Student: The target is a DUF4219 domain-containing protein from Amygdaloideae, possibly one domain of a longer chain, and the binder is a nanobody. Both are numbered sequentially from the first residue shown.
Target sequence: MTDTVVPSLIVHKLLNQNNYEVWSSRVKTYLLAKDLWDIVEATTEPPKREDGEVEYKAWRKSNAEALHFIRISCGEDTFSFIRGTSTAKVAWDILAEKLKPAEASQATGTGMCTFALSI
Starting nanobody: QVQLQESGGGLVQPGGSLRLSCSASGSISSDYLVGWYRQALGKQRELVANIASDGGAAYIDSVKGRFTISRDNAKNMVYLQMNSLKPEDTAVYFCNAVNVQATGGGSPKFYWGQGTQVTVSS

This is the structural model for those sequences.
């Protein structure tokens, strides 16, 4: 953790079942300003320590900062959705799936489908 | 790969109870967040409840105190006990699972069941 963060100054309300769109827009803007959004949108495997100590520690710090802000921006019930996560990307993607009402094609399709992730 | 199958839906009068079951192929025990969603006719699908592998559970406000989610990791089963049912609980209920420990480069994979109908009629 690299700074003291007061979520209400940034997100206005903690994440709940009703405010995902506004909450996510504000969190994204904050993480962009802190140069942390790339961690959340990462499409490649995180660096490993054996691949380079400097890159690994830089990633670990950025991931911890992003994940921390996401966690403290969640209300008590929504935090439980991400309690076991270790990366900001996985935490973010779980919150989007659980709370973003318009993204699941299963809500309107002929059956329930899992979105395939080919990475 | 995980396949999910729901059972236990049906028709019930207001105030009644149902217990939904979700069986999973393969092990979903230690790394998976499992939950229930529902979709009423003409509405978007909504989250109902989630349970982590350690038993920690969370619910949306409209079902707190009436619904209880539980899991049996040895049997790869997750249950939703629904008490004091109301007509507004009428929906197709879906089981869902996601690996919270996934660390690959892509988004985590979410697995869905086919759904089971719950109808609460006055």
């Amino acid at each position: 953790m690299t700074d003291t963060v007061v979520p209400s100054l940034i997100v206005h309300k903690l994440l709940n079942q009703n405010n995902y769109e506004v909450w996510s827009s504000r969190v994204k803007t904050y993480l962009l300003a802190k140069d942390l959004w790339d961690i959340v949108e990462a499409t490649t495997e995180p660096p490993k320590r054996e691949d380079g100590e400097v890159e690994y520690k830089a990633w670990r710090k950025s991931n911890a900062e992003a994940l921390h802000f996401i966690r403290i921006s969640c209300g008590e019930d929504t935090f439980s959705f991400i309690r076991g996560t270790s990366t900001a990307k996985v935490a973010w993607d779980i919150l989007a799936e659980k709370l973003k009402p318009a993204e699941a094609s299963q809500a309107t399709g002929t059956g329930m489908c899992t979105f395939a992730l080919s990475i | 790969q995980v396949q999910l199958q729901e059972s236990g839906g049906g028709l019930v009068q207001p105030g009644g109870s149902l217990r939904l079951s979700c069986s999973a192929s393969g092990s979903i025990s230690s790394d998976y967040l499992v939950g229930w969603y529902r979709q009423a006719l003409g509405k978007q699908r909504e989250l109902v409840a989630n349970i982590a592998s350690d038993g920690g559970a969370a619910y949306i406000d409209s079902v707190k105190g009436r619904f209880t989610i539980s899991r049996d990791n040895a049997k790869n089963m997750v249950y939703l006990q629904m008490n004091s049912l109301k007509p507004e609980d009428t929906a197709v209920y879906f089981c869902n699972a996601v690996n919270v420990q996934a660390t690959g480069g892509g988004s985590p994979k979410f697995y869905w069941g086919q759904g089971t109908q719950v109808t609460v009629s006055s």

Tutor: Everything we say about structures and binding comes from computer predictions judged at the interface, not from laboratory measurement.

Student: The first design is Q101T. Gln101 is in the nanobody's CDR3, and its side chain hydrogen-bonds to the backbone of the target's Gly84. Will Q101T let the binder engage the target more strongly?

Tutor: No, less strongly, by prediction. The model finds no placement reliable enough to show what Thr101 touches. Threonine is shorter than glutamine, so it probably can't reach Gly84 as well. The starting nanobody remains the template, our name for the best design so far.

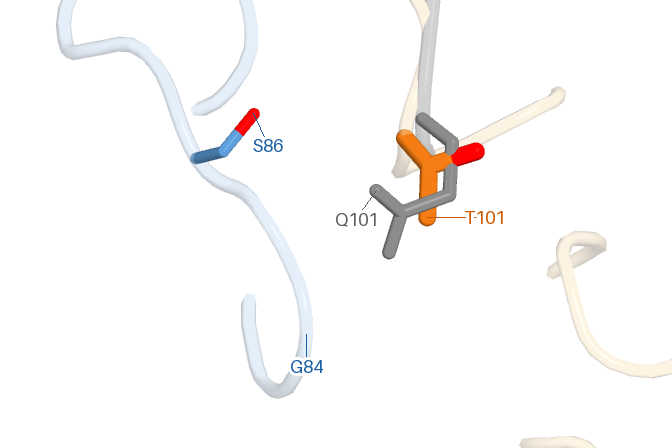
Q101T in close-up, with the old side chain gray, the new one orange, and the target's Gly84 and Ser86 blue. These views use one predicted model apiece and draw its polar contacts as dashes; only those that persist from model to model count as bonds in the text.

Student: Next is N50L. Asn50, in CDR2, packs against the target's Phe81 and Lys98 and also hydrogen-bonds to Lys98. Does N50L impair binding of this binder to the target?

Tutor: Yes, predicted binding is badly impaired, and the template stays as it is. The variant has no dependable pose, so there are no new contacts to read. Leucine is close to asparagine in size but can't form a side-chain hydrogen bond, so the lost bond to Lys98 is a likely cause.

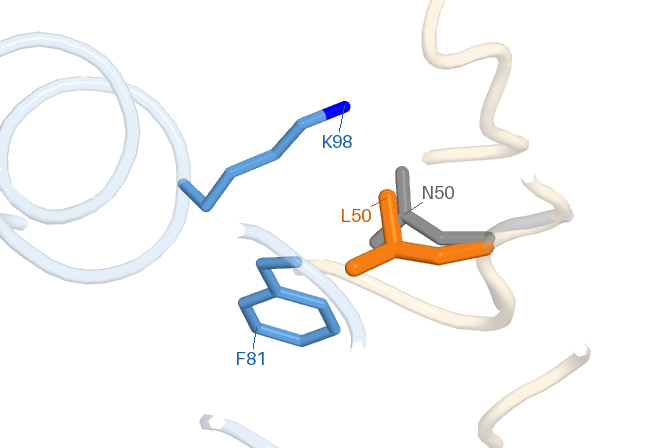
N50L, with the variant laid onto the earlier design's pose, beside the target's Phe81 and Lys98.

Student: Then A102I. Ala102, in CDR3, only grazes the target's Thr87 and Val90. Does the A102I variant bind the target less well than the running best?

Tutor: Yes, less well, according to the predictions, so the mutation is dropped. Where Ile102 would settle is unclear. Val90 is hydrophobic and might seem to welcome a larger greasy partner, but isoleucine is much bulkier than alanine, and there may be too little room for it.

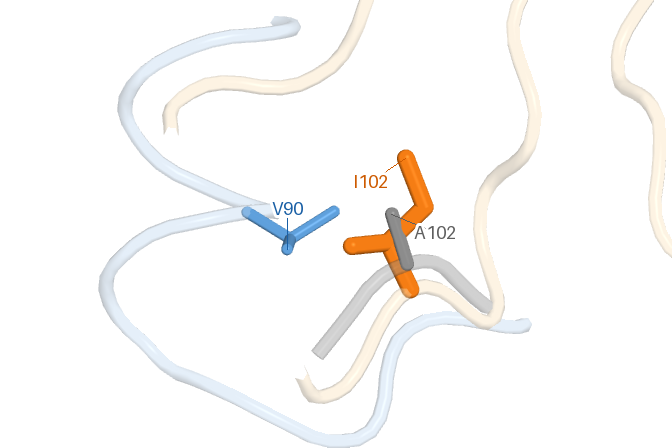
A102I in close-up, with the target's Val90.

Student: The fourth design is N96Q. Asn96, in CDR3, hydrogen-bonds to the target's Lys98. Will N96Q let the binder engage the target more strongly?

Tutor: Yes, more strongly, in the predictions. Gln96 hydrogen-bonds to Lys98 as before and to the target's Glu97 as well. Glutamine has the same amide group on a longer side chain, and that added reach probably brings in the second partner. N96Q joins the template, and later designs carry it.

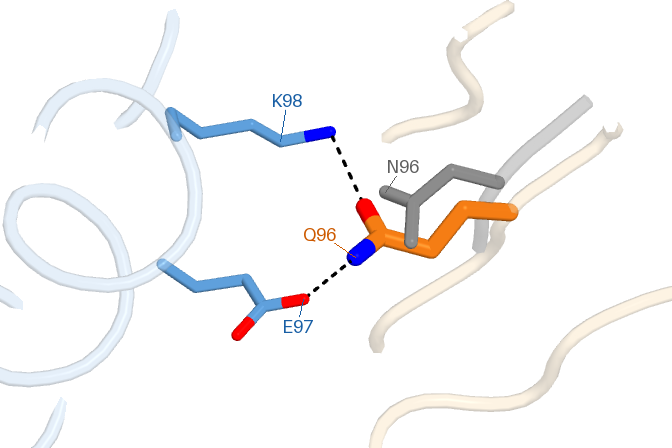
N96Q in close-up, with the target's Glu97 and Lys98.

Student: On that new template comes A58T. Ala58, in CDR2, packs on the target's Asp77. Does A58T impair binding of this binder to the target?

Tutor: No, it improves predicted binding, and the template now carries N96Q/A58T. Thr58 still packs on Asp77, so the listed contact is unchanged. Threonine is slightly larger and has a hydroxyl group, which may suit the edge of an acidic residue better than alanine's bare methyl, though the contacts alone don't prove it.

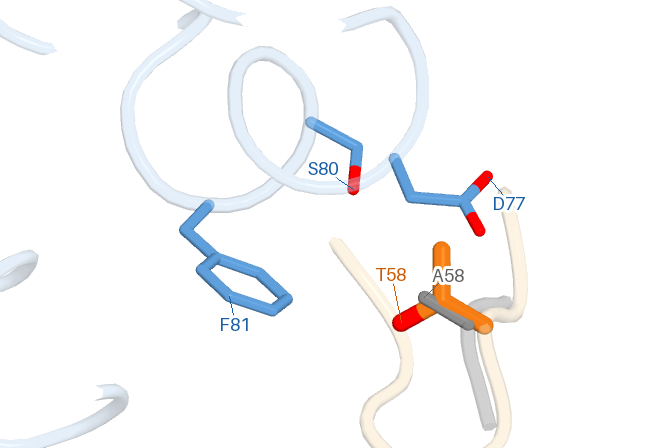
A58T in close-up, with the target's Asp77, Ser80 and Phe81.

Student: Now G106D. Gly106, in CDR3, lies just within touch of the target's Lys89. Does the G106D variant bind the target less well than the running best?

Tutor: Yes, far less well, as modelled, and the template is unchanged. An acid near a lysine looks attractive on charge alone, yet no trustworthy pose emerges to show whether the two ever pair. One possible reason is that glycine gives the loop a flexibility that aspartate takes away.

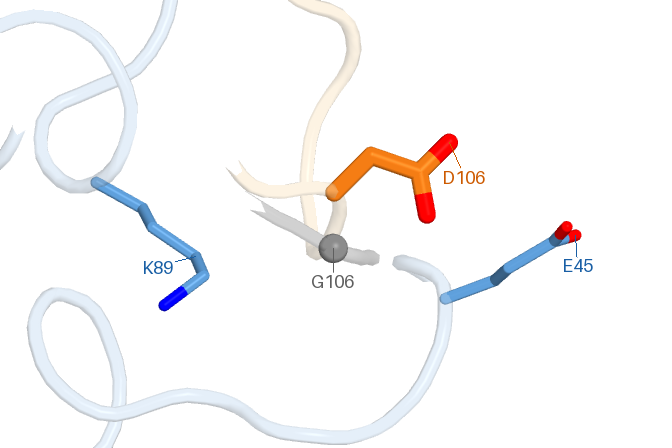
G106D, with the variant laid onto the earlier design's pose, beside the target's Glu45 and Lys89.

Student: One position back is G105L. Gly105, also in CDR3, lightly touches the target's Thr44, Glu45, Pro46 and Lys89. Will G105L let the binder engage the target more strongly?

Tutor: No, less strongly, the predictions say, so Gly105 stays. Leu105 does gain a contact, packing on Glu45. But a greasy side chain against a charged one is a poor match, which may be why the extra contact doesn't pay.

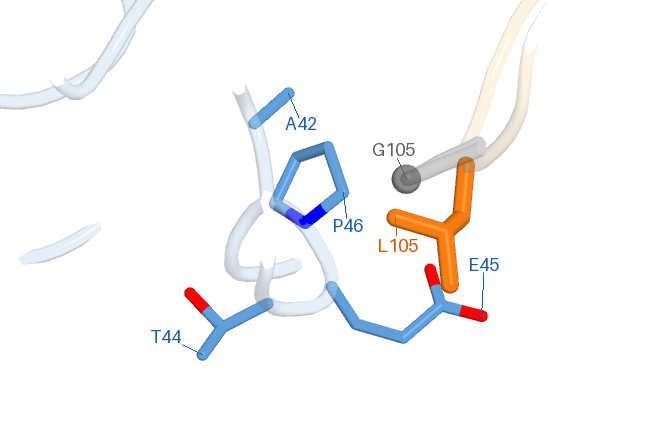
G105L in close-up, with the target's Ala42, Thr44, Glu45 and Pro46.

Student: Next is P108R. Pro108, near the end of CDR3, packs on the target's Val90 and Asp93. Does P108R impair binding of this binder to the target?

Tutor: Yes, predicted binding is severely impaired, and the template keeps its proline. The whole pose shifts, Arg108 holds no steady contact with the target, and the neighboring Ser107 loses its hydrogen bond to Asp93. Arginine could in principle pair with Asp93, but its long, charged side chain probably can't replace proline's compact packing.

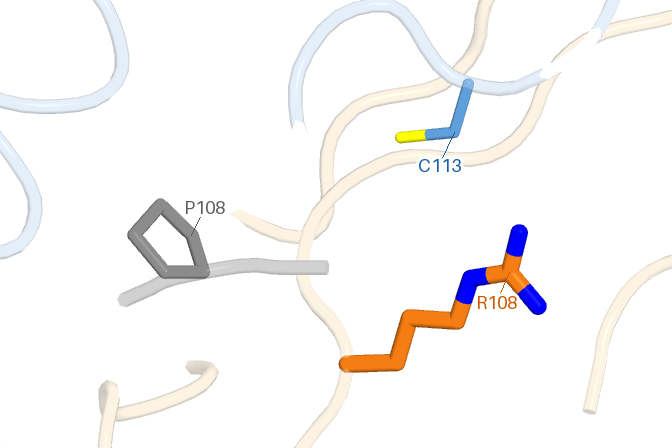
P108R, with the old binder laid onto the new pose, beside the target's Cys113.

Student: The ninth design is G35Q. Gly35, in CDR1, has only a faint contact with the target's Lys98. Does the G35Q variant bind the target less well than the running best?

Tutor: Yes, much less well, by prediction, so it isn't carried forward. The model can't place the variant with any confidence. Glutamine puts a sizeable side chain where glycine has none, and crowding is the simplest explanation.

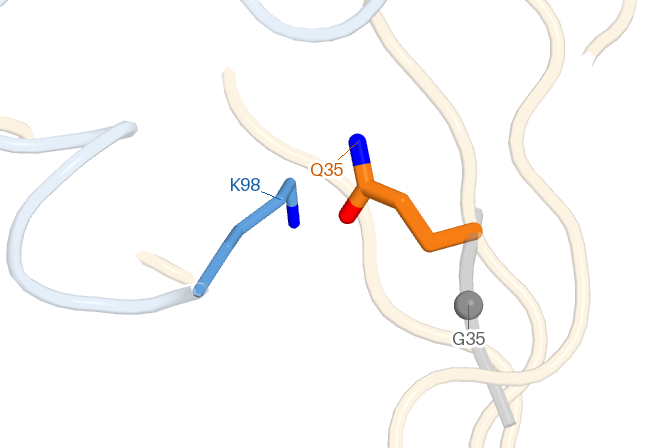
G35Q in close-up, with the target's Lys98.

Student: Back to position 58 with T58R. Thr58, itself a replacement for the original alanine, packs on the target's Asp77. Will T58R let the binder engage the target more strongly?

Tutor: No, far less strongly, in the computed ranking, and Thr58 stays in the template. With Asp77 so close, a positive charge sounds promising, but no believable pose supports a pairing. Arginine is much larger than threonine, so this spot may accept a small increase in size and not a big one.

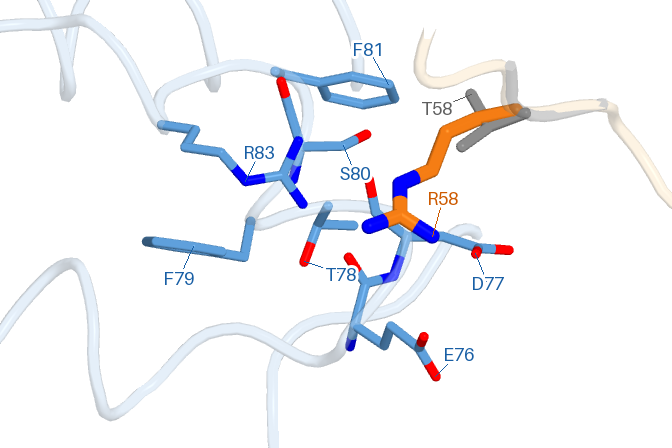
T58R, with the variant laid onto the earlier design's pose, beside the target's Glu76, Asp77, Thr78, Phe79, Ser80, Phe81 and Arg83.

Student: Now a subtle one, L33I. Leu33, in CDR1, packs on the target's Phe81 and Lys98. Does L33I impair binding of this binder to the target?

Tutor: Yes, predicted binding is impaired, though not drastically, and the template keeps leucine. Ile33 packs on the same two residues, and the binder's Val100 even gains packing on the target's Thr85, so the contacts don't explain the loss. Isoleucine is just as greasy but branches differently, and perhaps its shape fits less well.

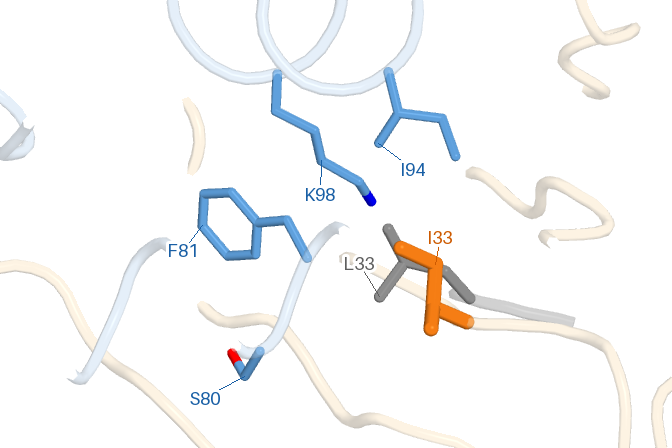
L33I in close-up, with the target's Ser80, Phe81, Ile94 and Lys98.

Student: Next, D54N. Asp54, in CDR2, forms a salt bridge with the target's Arg83. Does the D54N variant bind the target less well than the running best?

Tutor: Yes, far less well, the model suggests, so the aspartate remains. There is no firm pose for Asn54. Asparagine is almost the same size as aspartate but carries no charge, so losing the salt bridge to Arg83 is the likely reason.

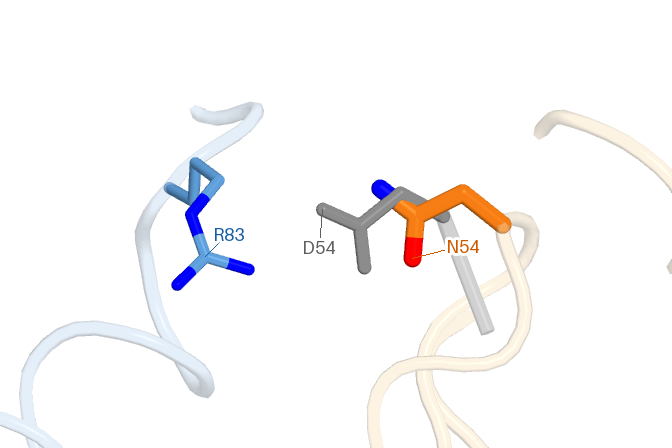
D54N, with the variant laid onto the earlier design's pose, beside the target's Arg83.

Student: Then A52S. Ala52, in CDR2, makes slight contact with the target's Ser80 and Arg83. Will A52S let the binder engage the target more strongly?

Tutor: No, far less strongly, as predicted, and the template is untouched. The binder moves to a different pose in which Ser52 has no lasting contact with the target. That is a large effect for one added hydroxyl. The position may be too tight for even a small addition, but the contacts don't settle it.

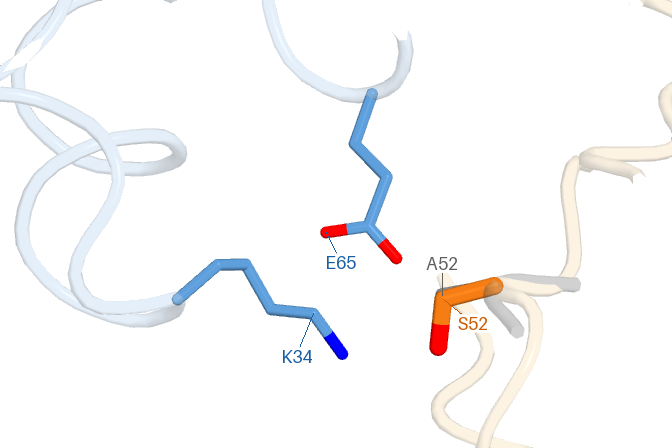
A52S, with the old binder laid onto the new pose, beside the target's Lys34 and Glu65.

Student: Position 50 returns with N50I. Asn50 still packs on the target's Phe81 and Lys98 and hydrogen-bonds to Lys98. Does N50I impair binding of this binder to the target?

Tutor: Yes, predicted binding is badly impaired, and Asn50 stays. Once more there is no pose to rely on. Isoleucine, like leucine, has no group to hydrogen-bond with Lys98, so the same inference covers both variants.

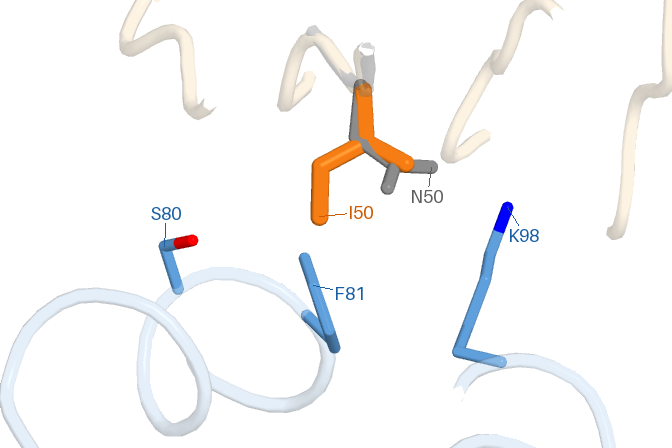
N50I, with the variant laid onto the earlier design's pose, beside the target's Ser80, Phe81 and Lys98.

Student: Position 52 returns too, with A52V. Ala52 lies lightly against the target's Ser80 and Arg83. Does the A52V variant bind the target less well than the running best?

Tutor: Yes, far less well, in the predictions, so alanine is kept. The variant's placement is too uncertain to interpret. Valine is greasy and serine polar, but both are larger than alanine, which makes limited space the more likely problem.

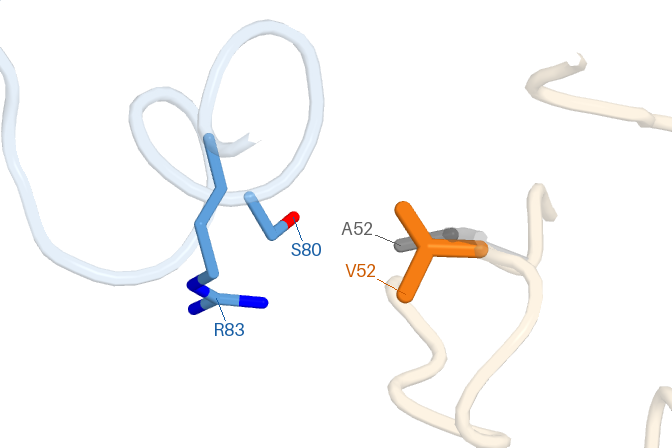
A52V, with the variant laid onto the earlier design's pose, beside the target's Ser80 and Arg83.

Student: Next is G105N. Gly105 lightly touches the target's Thr44, Glu45, Pro46 and Lys89. Will G105N let the binder engage the target more strongly?

Tutor: No, about as strongly, by prediction, so the template doesn't change. Yet Asn105 gains a good deal: side-chain hydrogen bonds to the backbone of Ala42 and Thr44, and packing on Ala42, Thr44, Glu45 and Pro46. Perhaps the cost of stiffening a glycine position cancels the gain. Polar asparagine at least suits these surroundings better than leucine.

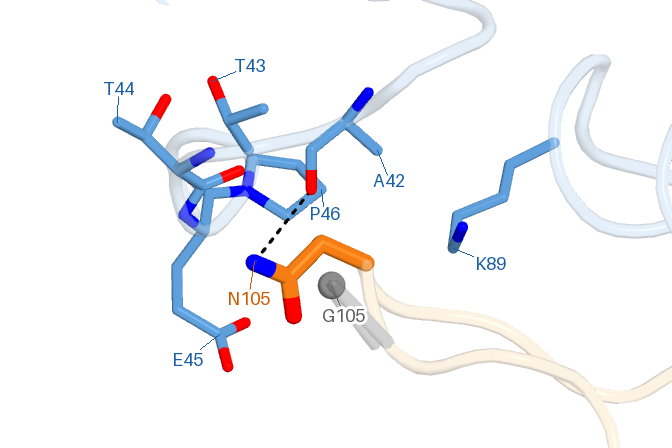
G105N in close-up, with the target's Ala42, Thr43, Thr44, Glu45, Pro46 and Lys89.

Student: And G56Y? Gly56, in CDR2, has no steady contact with the target. Does G56Y impair binding of this binder to the target?

Tutor: No, it improves predicted binding, and the mutation joins the template. Tyr56 hydrogen-bonds to the target's Glu76 and Asp77 and packs on Ser80. Tyrosine offers both a hydroxyl and a broad ring, which probably lets it use a patch of the target that glycine leaves empty.

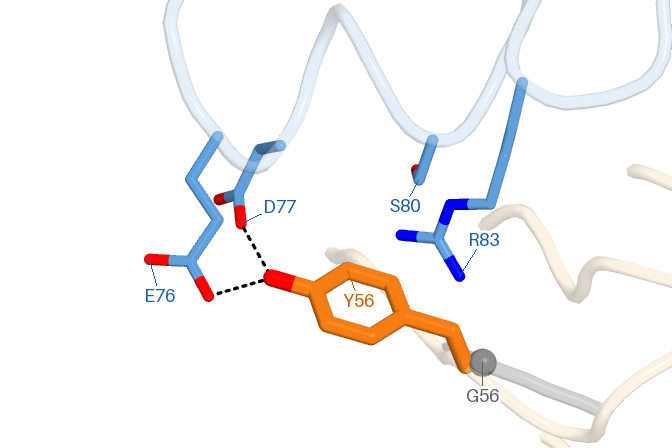
G56Y in close-up, with the target's Glu76, Asp77, Ser80 and Arg83.

Student: That was the last design. Which is the best overall?

Tutor: The template as it now stands, N96Q/A58T/G56Y. It is predicted to bind far better than the starting nanobody, with a confidently modelled interface.
Final nanobody: QVQLQESGGGLVQPGGSLRLSCSASGSISSDYLVGWYRQALGKQRELVANIASDGYATYIDSVKGRFTISRDNAKNMVYLQMNSLKPEDTAVYFCQAVNVQATGGGSPKFYWGQGTQVTVSS

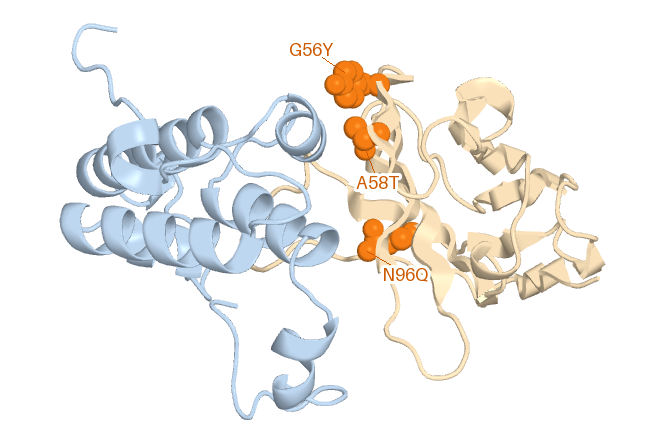
The whole final complex, with the target pale blue, the binder pale orange, and the side chains that differ from the start shown as orange spheres.

Student: So what does this target want from a binder?

Tutor: The predictions favor a greasy center with polar and charged contacts around it. At the center, the binder's Leu33 packs on the target's Phe81 and Lys98, while Val98, Val100 and Phe110 pack on Ile94. Of these, only Leu33 was tested, and even isoleucine did worse there.

Around that center, side chains need the right group and the right reach. Position 50 needs to hydrogen-bond to Lys98, since both greasy replacements fail. Position 54 needs a negative charge for Arg83. Position 96 favors a long amide that reaches both Glu97 and Lys98, and position 101 favors glutamine over the shorter threonine. Near the acidic Glu76 and Asp77, tyrosine at 56 and a modest threonine at 58 are favored.

What should be avoided is bulk in close quarters: at 35, 52 and 102, every larger side chain tried is predicted to do worse, as is arginine at 58. Keep Pro108, and keep Gly106 too, though the reason there is less clear. At 105, glycine and asparagine are predicted to do equally well, and leucine worse. Two cautions apply throughout: an opposite charge nearby doesn't guarantee a gain, as G106D, P108R and T58R show, and neither do extra contacts, as G105N shows.